Mutations in an antibody Fv directed at a Pseudomonas DUF3077 domain-containing protein

A histidine marked the helical site on the target, a Pseudomonas DUF3077 domain-containing protein, and formed hydrogen bonds to the backbones of both CDR3 loops of the starting Fv. All structures and outcomes were computed, and none was confirmed by experiment.

Target: MTMKLVPDPPASTTRPDSGPTLISFEDQLNSAWDVLSCAYATAYECGDSLHGQQRNLAMAAVHLVAQAQAMLEQMIEHLPKGVGVGEGG

Starting design: VH: QVQLQESGPGLVKPSQTLSLTCSFSGFKSSDNRVGIGWIRQPSGKGLEWLAHIFGGKPEFYNPSLKSRLTISKDTSKNQVSLKITSVTAADTAVYFCAHVNLAYGSLDYWGQGTLVTVSS VL: DIQMTQSTSSLSASVGDRVTITCRASQSILMYLNWYQQKPGKAVKLLIYYASNLQSGVPSRFSGSGSGTDYTLTISSLQQEDFATYFCQQGFSFPFTFGQGTKLEIK

Folding the sequences together gives this model.
């Protein structure tokens, strides 16, 4: 039985492979970015209700999430075209 | 080349709604991920952050103005809009849009600004 | 809200001088302190981010330092084009807030 994930297949690939479509590496990076966006919003909401040292720690975490997102954006921007390595779901 | 440009009405009457548009281009990231913020500077005064918006994150507003502000993004046009309702003379300022970098809370690239005067 | 204070509103200096501009936050901002240059009729320019990192395209005569609540911008050898107003800004938490600015006048 073929394991199927629903990724966007690499549109630029012209080489034949009619096998199952896997989540591309780019799609995995984009999904990670989306998860970090949720973490950012959640951590910020939590930290915004805090004071003192607890607020500082929460806001520091919010900034680290944003830094990780910037790293993912750079990786996505510099991906070689057509590289797709799926993670089995 | 990163470019941002503000567009606004120049003159607005008291109690009306002020509408501003920021057009941006030249970013390497997808346009949905480009964060844009608005800052204003009343004549002879300091800078005041108003709001910013990203795709996939909540809008953020300055709490002192939140009830009067609406920020929105049109990714099909690479535009961000800001509306300020019920304006008074206190809203007279040069308005800037800027690229927001949340990693450091910095405003990395700014437009040249557009003057808005609130006068009867 | 975090208040940012630039105690000096105006400075006069000569070309070649070393200039230091100070900025204080009302609470610790953990190095999330940015510096901007504003010239009349020009777009505002980011100079320094995260207290000490030089933005791309900014001359190396600009530097930043500090931690906690106290931060400085230094221009090691003032040039004619450095006449401007300089703002600090905390990027630690919303709302982002700015110092009132320091106007640098070149004699």

Numbering runs sequentially along each chain. Binder residues are labelled VH or VL, and unlabelled residues belong to the target. Each design was compared with its parent, the best design up to that point, and was discarded unless stated otherwise.

(1) VH Gly55Asp/Tyr104Trp and VL Tyr32Phe replaced residues that grazed Trp33, grazed Gln67 and lay against His63, respectively. With these mutations, predicted affinity fell sharply. No reliable pose emerged to show which was responsible.

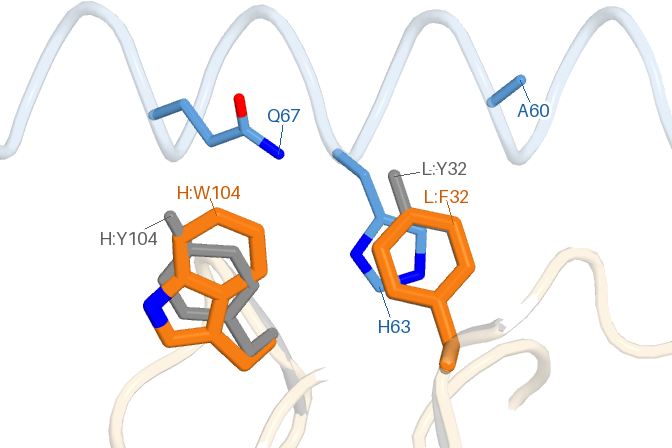
VL Tyr32Phe and VH Tyr104Trp on the parent's pose, with old side chains gray, new ones orange, and target Ala60, His63 and Gln67 blue. Dashes in these pictures mark polar contacts in a single prediction; the text goes by what most predictions agree on, which may be fewer bonds.

(2) VH Arg33Ile/Ala103Phe accompanied VL Ser93Asp. The arginine had hydrogen-bonded to Asn30 and contacted Trp33 and Glu73, the alanine had met His63, Ala66 and Gln67, and the serine had brushed Arg55 and Met59. The combination greatly weakened predicted binding. Its pose was uncertain, but a lost hydrogen bond or crowding by phenylalanine may have contributed.

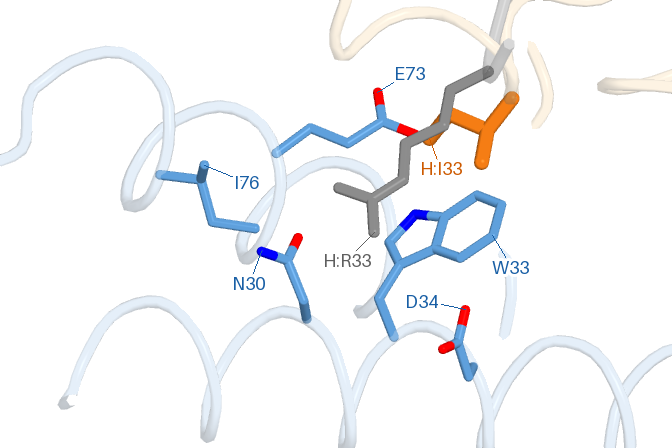
VH Arg33Ile on the parent's pose, with Asn30, Trp33 and Glu73.

(3) VH Lys28Ser/Gly56Thr/Lys57Gly altered a lysine against Glu77, a glycine near Ser37, and a lysine that contacted Ser37 and Tyr40 and hydrogen-bonded to Gln69. It amounted to a large loss in predicted binding. The Fv could not be placed confidently, perhaps because two long side chains had gone together.

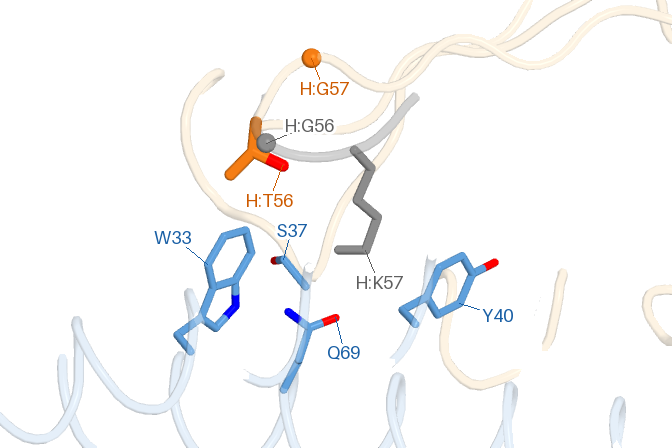
VH Gly56Thr/Lys57Gly on the parent's pose, with Ser37, Tyr40 and Gln69.

(4) VH Arg33Val and VL Tyr32Thr/Ser93Asp changed the partner of Asn30, the ring against His63 and the serine near Arg55. The predicted effect was strongly unfavorable. New contacts were unresolved, although valine and threonine probably lacked the reach of their predecessors.

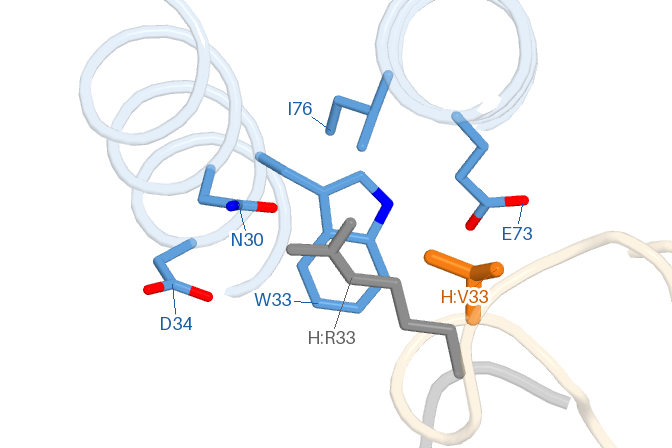
VH Arg33Val on the parent's pose, with Asn30, Trp33 and Glu73.

(5) VL Gln27His replaced a CDR-L1 glutamine that only skimmed Asn56. In this variant, modelled binding was weaker than in the parent. No dependable pose resulted, and so faint an original contact did not explain the loss.

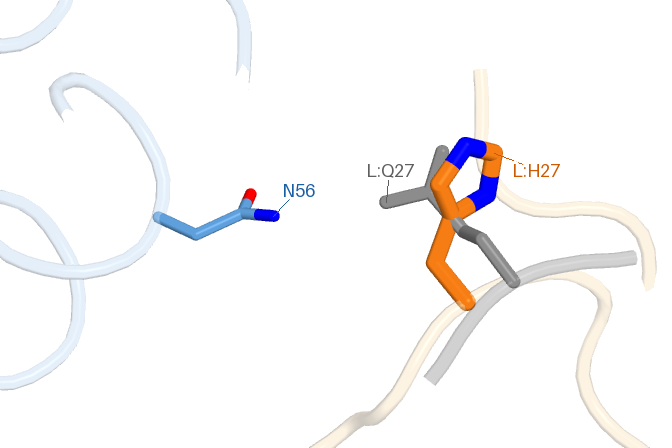
VL Gln27His beside Asn56.

(6) VH Gly55Pro and VL Ser28Arg/Tyr32Lys altered marginal contacts with Trp33 and Asn56, along with the ring against His63. According to the model, binding decreased. The pose was uncertain; proline may have strained CDR-H2, or lysine may have substituted poorly for the tyrosine.

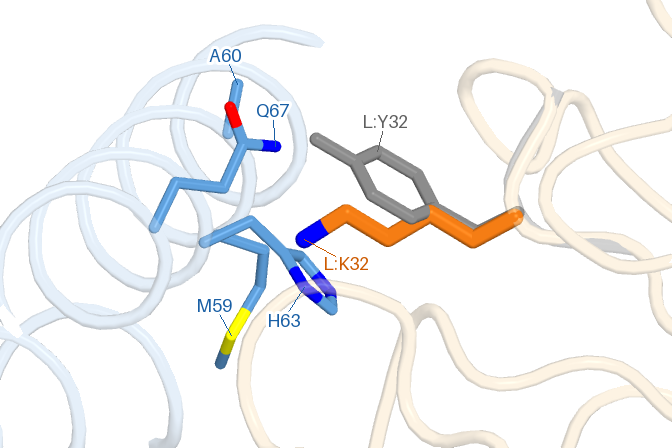
VL Tyr32Lys on the parent's pose, with Met59, His63 and Gln67.

(7) VH Ser29Arg, at the edge of Glu73, joined VL Tyr32Asn/Phe92Met. The tyrosine had flanked His63, while the phenylalanine had covered Asn56 and Met59 and hydrogen-bonded to His63 through its backbone. Once the Fv was so modified, predicted affinity dropped steeply. No clear pose remained, possibly because both rings were removed.

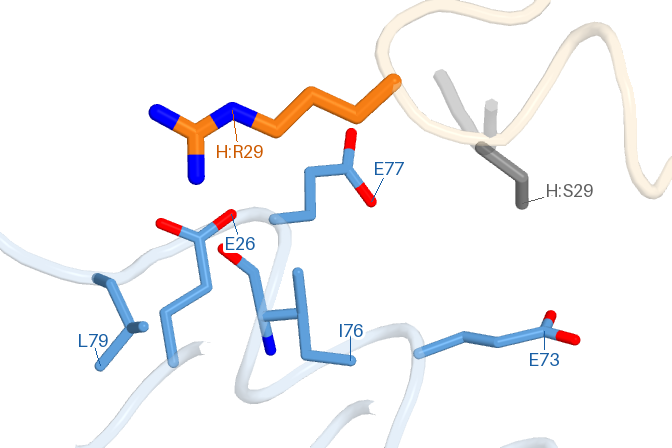
VH Ser29Arg on the parent's pose, with Glu73, Ile76 and Glu77.

(8) VH Lys28Ser/Ser29Val/Leu102Arg changed the neighbors of Glu77 and Glu73, plus a CDR-H3 leucine that rested on Tyr40 and made a backbone hydrogen bond to His63. The set weakened predicted binding. Contacts could not be assigned, but burying a charge in the leucine's place may have been costly.

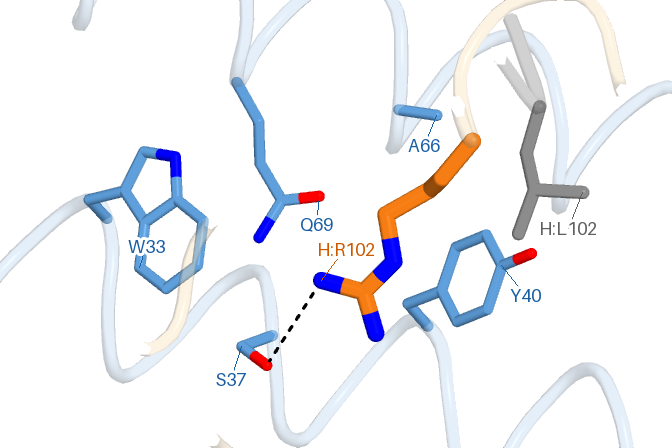
VH Leu102Arg with Trp33, Tyr40 and Ala66.

(9) VH Lys57Ile/Tyr104Ser and VL Ser93Glu replaced the hydrogen-bond partner of Gln69 and residues loosely touching Gln67, Arg55 and Met59. This counted as a loss for predicted binding. Without a trustworthy pose, the cause stayed open.

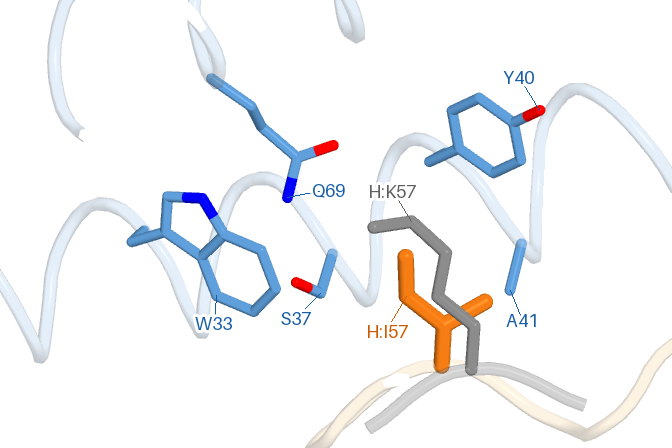
VH Lys57Ile with Ser37, Tyr40 and Gln69.

(10) VL Phe94Met exchanged the CDR-L3 ring that leaned on Tyr44. The predicted effect was favorable, and this design became the parent. Methionine kept the packing and added a backbone hydrogen bond to Tyr44, suggesting that a flexible hydrophobic side chain let the loop settle better against the tyrosine.

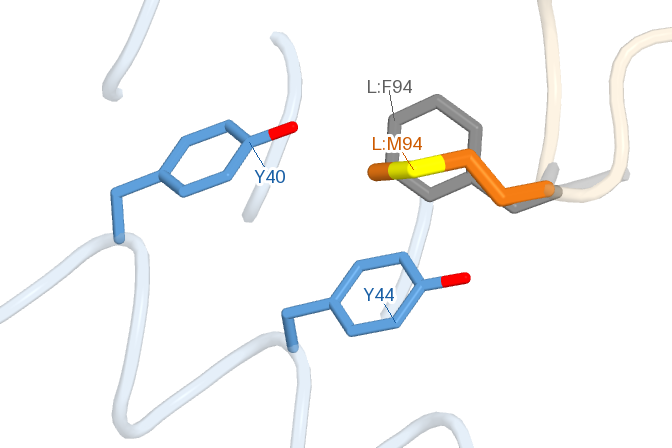
VL Phe94Met with Tyr40 and Tyr44.

(11) VH Lys28His/Ser29Met, facing Glu77 and Glu73, came with VL Tyr32Ser. In the new parent, that tyrosine both flanked His63 and hydrogen-bonded to Gln67. Modelled binding in the variant was far weaker than in the parent. The pose was unreliable, but serine was probably too short to maintain both contacts.

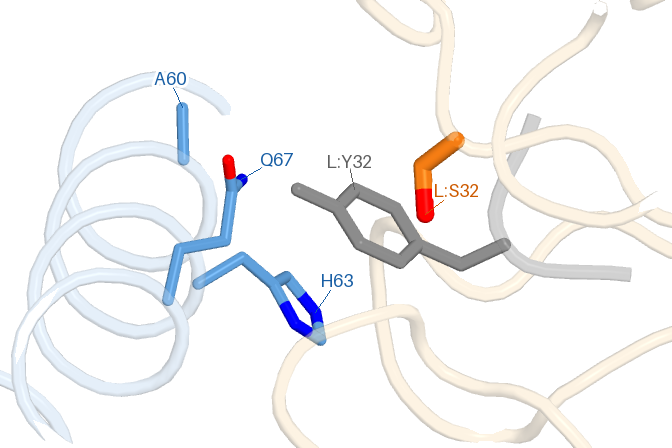
VL Tyr32Ser with Ala60, His63 and Gln67.

(12) VH Ser29Thr and VL Ser28Asn/Tyr32Asp changed serines grazing Glu73 and Asn56, and the same tyrosine. The model indicated a large decrease in binding. It gave no firm pose, and loss of the tyrosine's contacts was again a plausible cause.

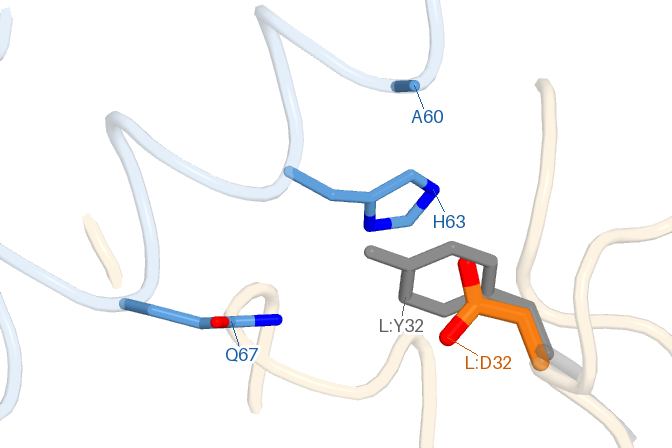
VL Tyr32Asp on the parent's pose, with Ala60, His63 and Gln67.

(13) VH Gly35Thr/Ala103Glu was combined with VL Ser93Asp. The glycine had made no consistent contact, the alanine had lain against Ala66 and Gln67 with backbone hydrogen bonds to His63 and Gln67, and the serine had rested on Met59. Through these mutations predicted affinity rose, and all three were carried forward. VL Asp93 formed a salt bridge with Arg55, VH Glu103 kept the alanine's contacts except the hydrogen bond to Gln67, and VH Thr35 stayed out of steady contact. Elsewhere, VH Ser29 gained a hydrogen bond to Glu73 and VH Phe54 met Trp33, while VH Lys57 released Ser37 and Gln69 and VH Pro58 left Ala41. Charge pairing may have helped, but the aspartate had also appeared in designs 2 and 4 and was never tested alone.

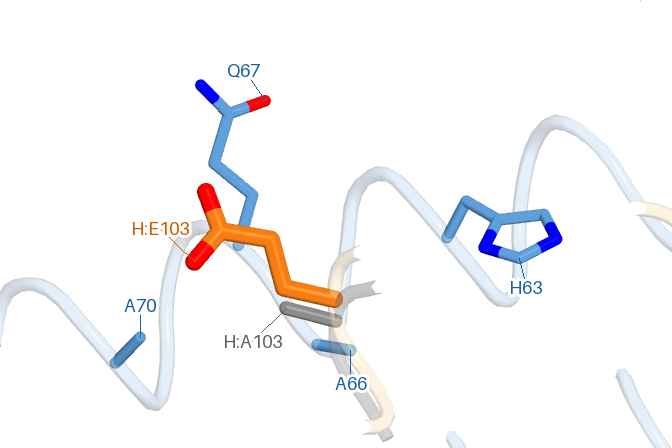
VH Ala103Glu with His63, Ala66 and Gln67.

(14) VH Glu103Tyr and VL Phe92Ile/Met94Trp replaced the glutamate against Ala66 and Gln67, the ring spanning Asn56, Met59 and His63, and the methionine on Tyr44. Together they severely weakened predicted binding. No pose was convincing; the larger rings may have crowded the helices, or isoleucine may have covered too little surface.

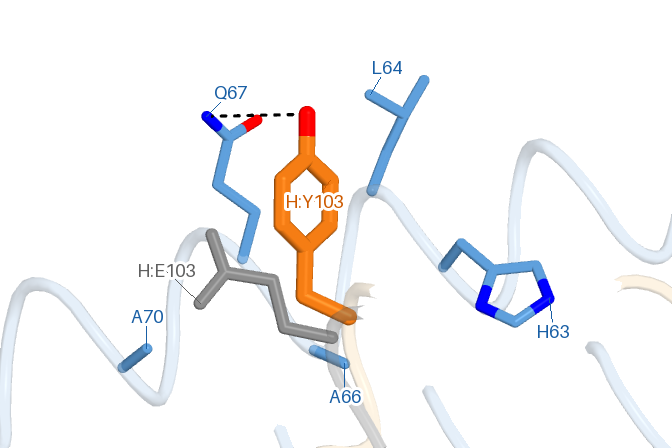
VH Glu103Tyr with His63, Ala66 and Gln67.

(15) VH Asn32Ser/Glu103Leu and VL Asn53Ser changed that glutamate and two asparagines lacking persistent target contacts. The result was a major loss in predicted binding. Leucine nevertheless preserved the glutamate's contacts, neither serine engaged the target, and VH Phe54 gained Ser37, so the contacts did not account for it.

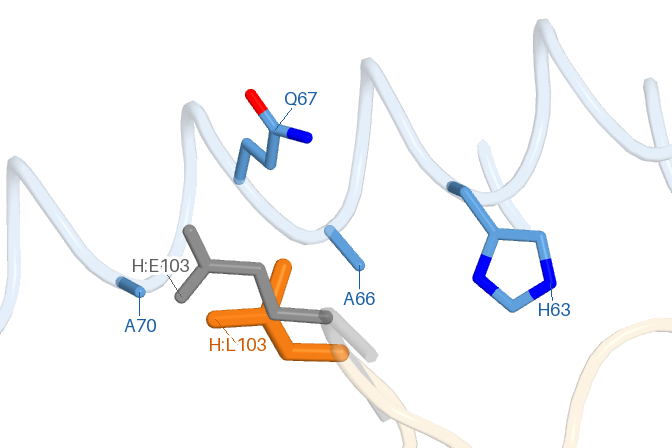
VH Glu103Leu with His63, Ala66 and Gln67.

(16) VH Gly56Thr/Pro58Ser/Leu107Phe altered CDR-H2 and CDR-H3 residues that had no stable target contact in the parent. The prediction was favorable, and this design became the parent. Of the new residues, only VH Ser58 reached the target, brushing Ala41, while VH Phe54 gained packing on Ser37. That gain had also occurred in design 15, so the benefit may instead have come indirectly from loop shape.

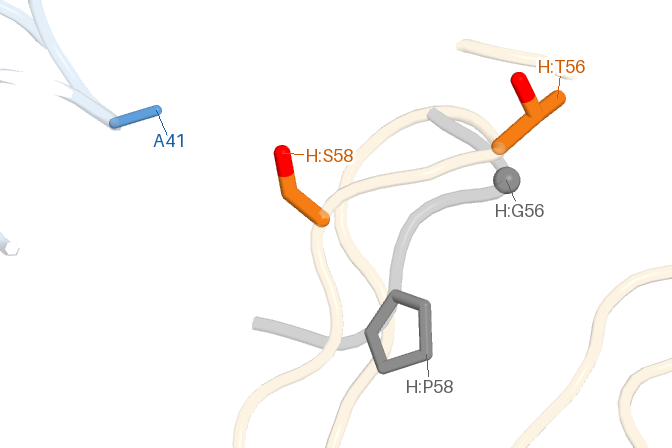
VH Gly56Thr/Pro58Ser near Ala41, with the earlier binder laid onto the new pose.

(17) VH Glu103Thr shortened the residue that lay against Gln67 and hydrogen-bonded to His63 through its backbone. In this variant, modelled binding was about as strong as in the parent, which was retained. Threonine kept both contacts and added a hydrogen bond to the Ala66 backbone, suggesting that negative charge was dispensable here.

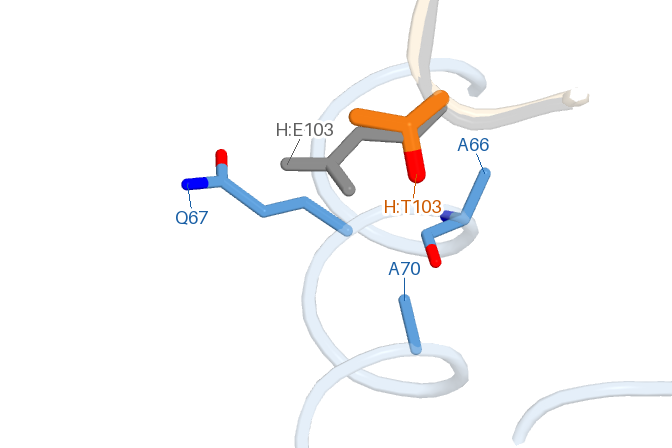
VH Glu103Thr with Ala66, Gln67 and Ala70.

Design 16 was the best overall, with a confidently modelled interface and far better predicted binding than the start. It carried VH Gly35Thr/Gly56Thr/Pro58Ser/Ala103Glu/Leu107Phe and VL Ser93Asp/Phe94Met.

Final design: VH: QVQLQESGPGLVKPSQTLSLTCSFSGFKSSDNRVTIGWIRQPSGKGLEWLAHIFGTKSEFYNPSLKSRLTISKDTSKNQVSLKITSVTAADTAVYFCAHVNLEYGSFDYWGQGTLVTVSS VL: DIQMTQSTSSLSASVGDRVTITCRASQSILMYLNWYQQKPGKAVKLLIYYASNLQSGVPSRFSGSGSGTDYTLTISSLQQEDFATYFCQQGFDMPFTFGQGTKLEIK

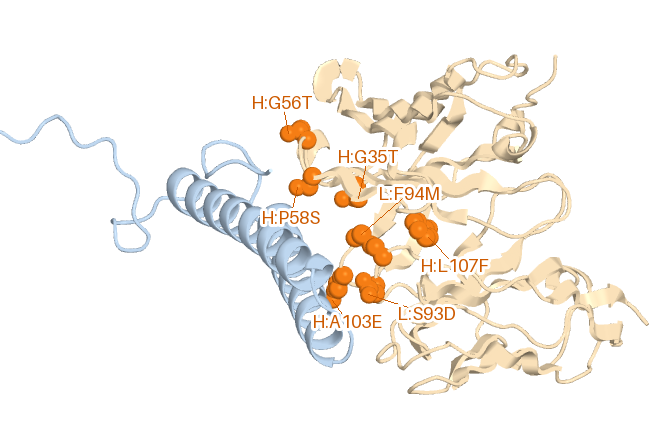
The final complex, with the target pale blue, the binder pale orange, and side chains differing from the start as orange spheres.

The predictions favored a binder that held His63 with backbone hydrogen bonds from VH Glu103, VL Gly91 and VL Phe92, and flanked it with the rings of VL Tyr32 and VL Phe92. The target's aromatic stretch of Trp33, Tyr40 and Tyr44 suited hydrophobic partners: VH Phe54, VH Phe60, VH Leu102 and the flexible VL Met94, the only gain traced to a single mutation. At the edges, opposite charges paired VL Asp93 with Arg55 and VH Lys28 with Glu77, while VH Arg33, VH Ser29 and VL Gln27 hydrogen-bonded to Asn30, Glu73 and Asn56, respectively.

At VH position 103, the predictions favored polar glutamate or threonine, whereas designs with phenylalanine, tyrosine or leucine there fared much worse. They also disfavored every design that replaced VL Tyr32, VL Phe92, VH Lys28, VH Arg33 or VH Leu102. These cautions rested on combined mutations; only VL Gln27His was predicted to weaken binding on its own.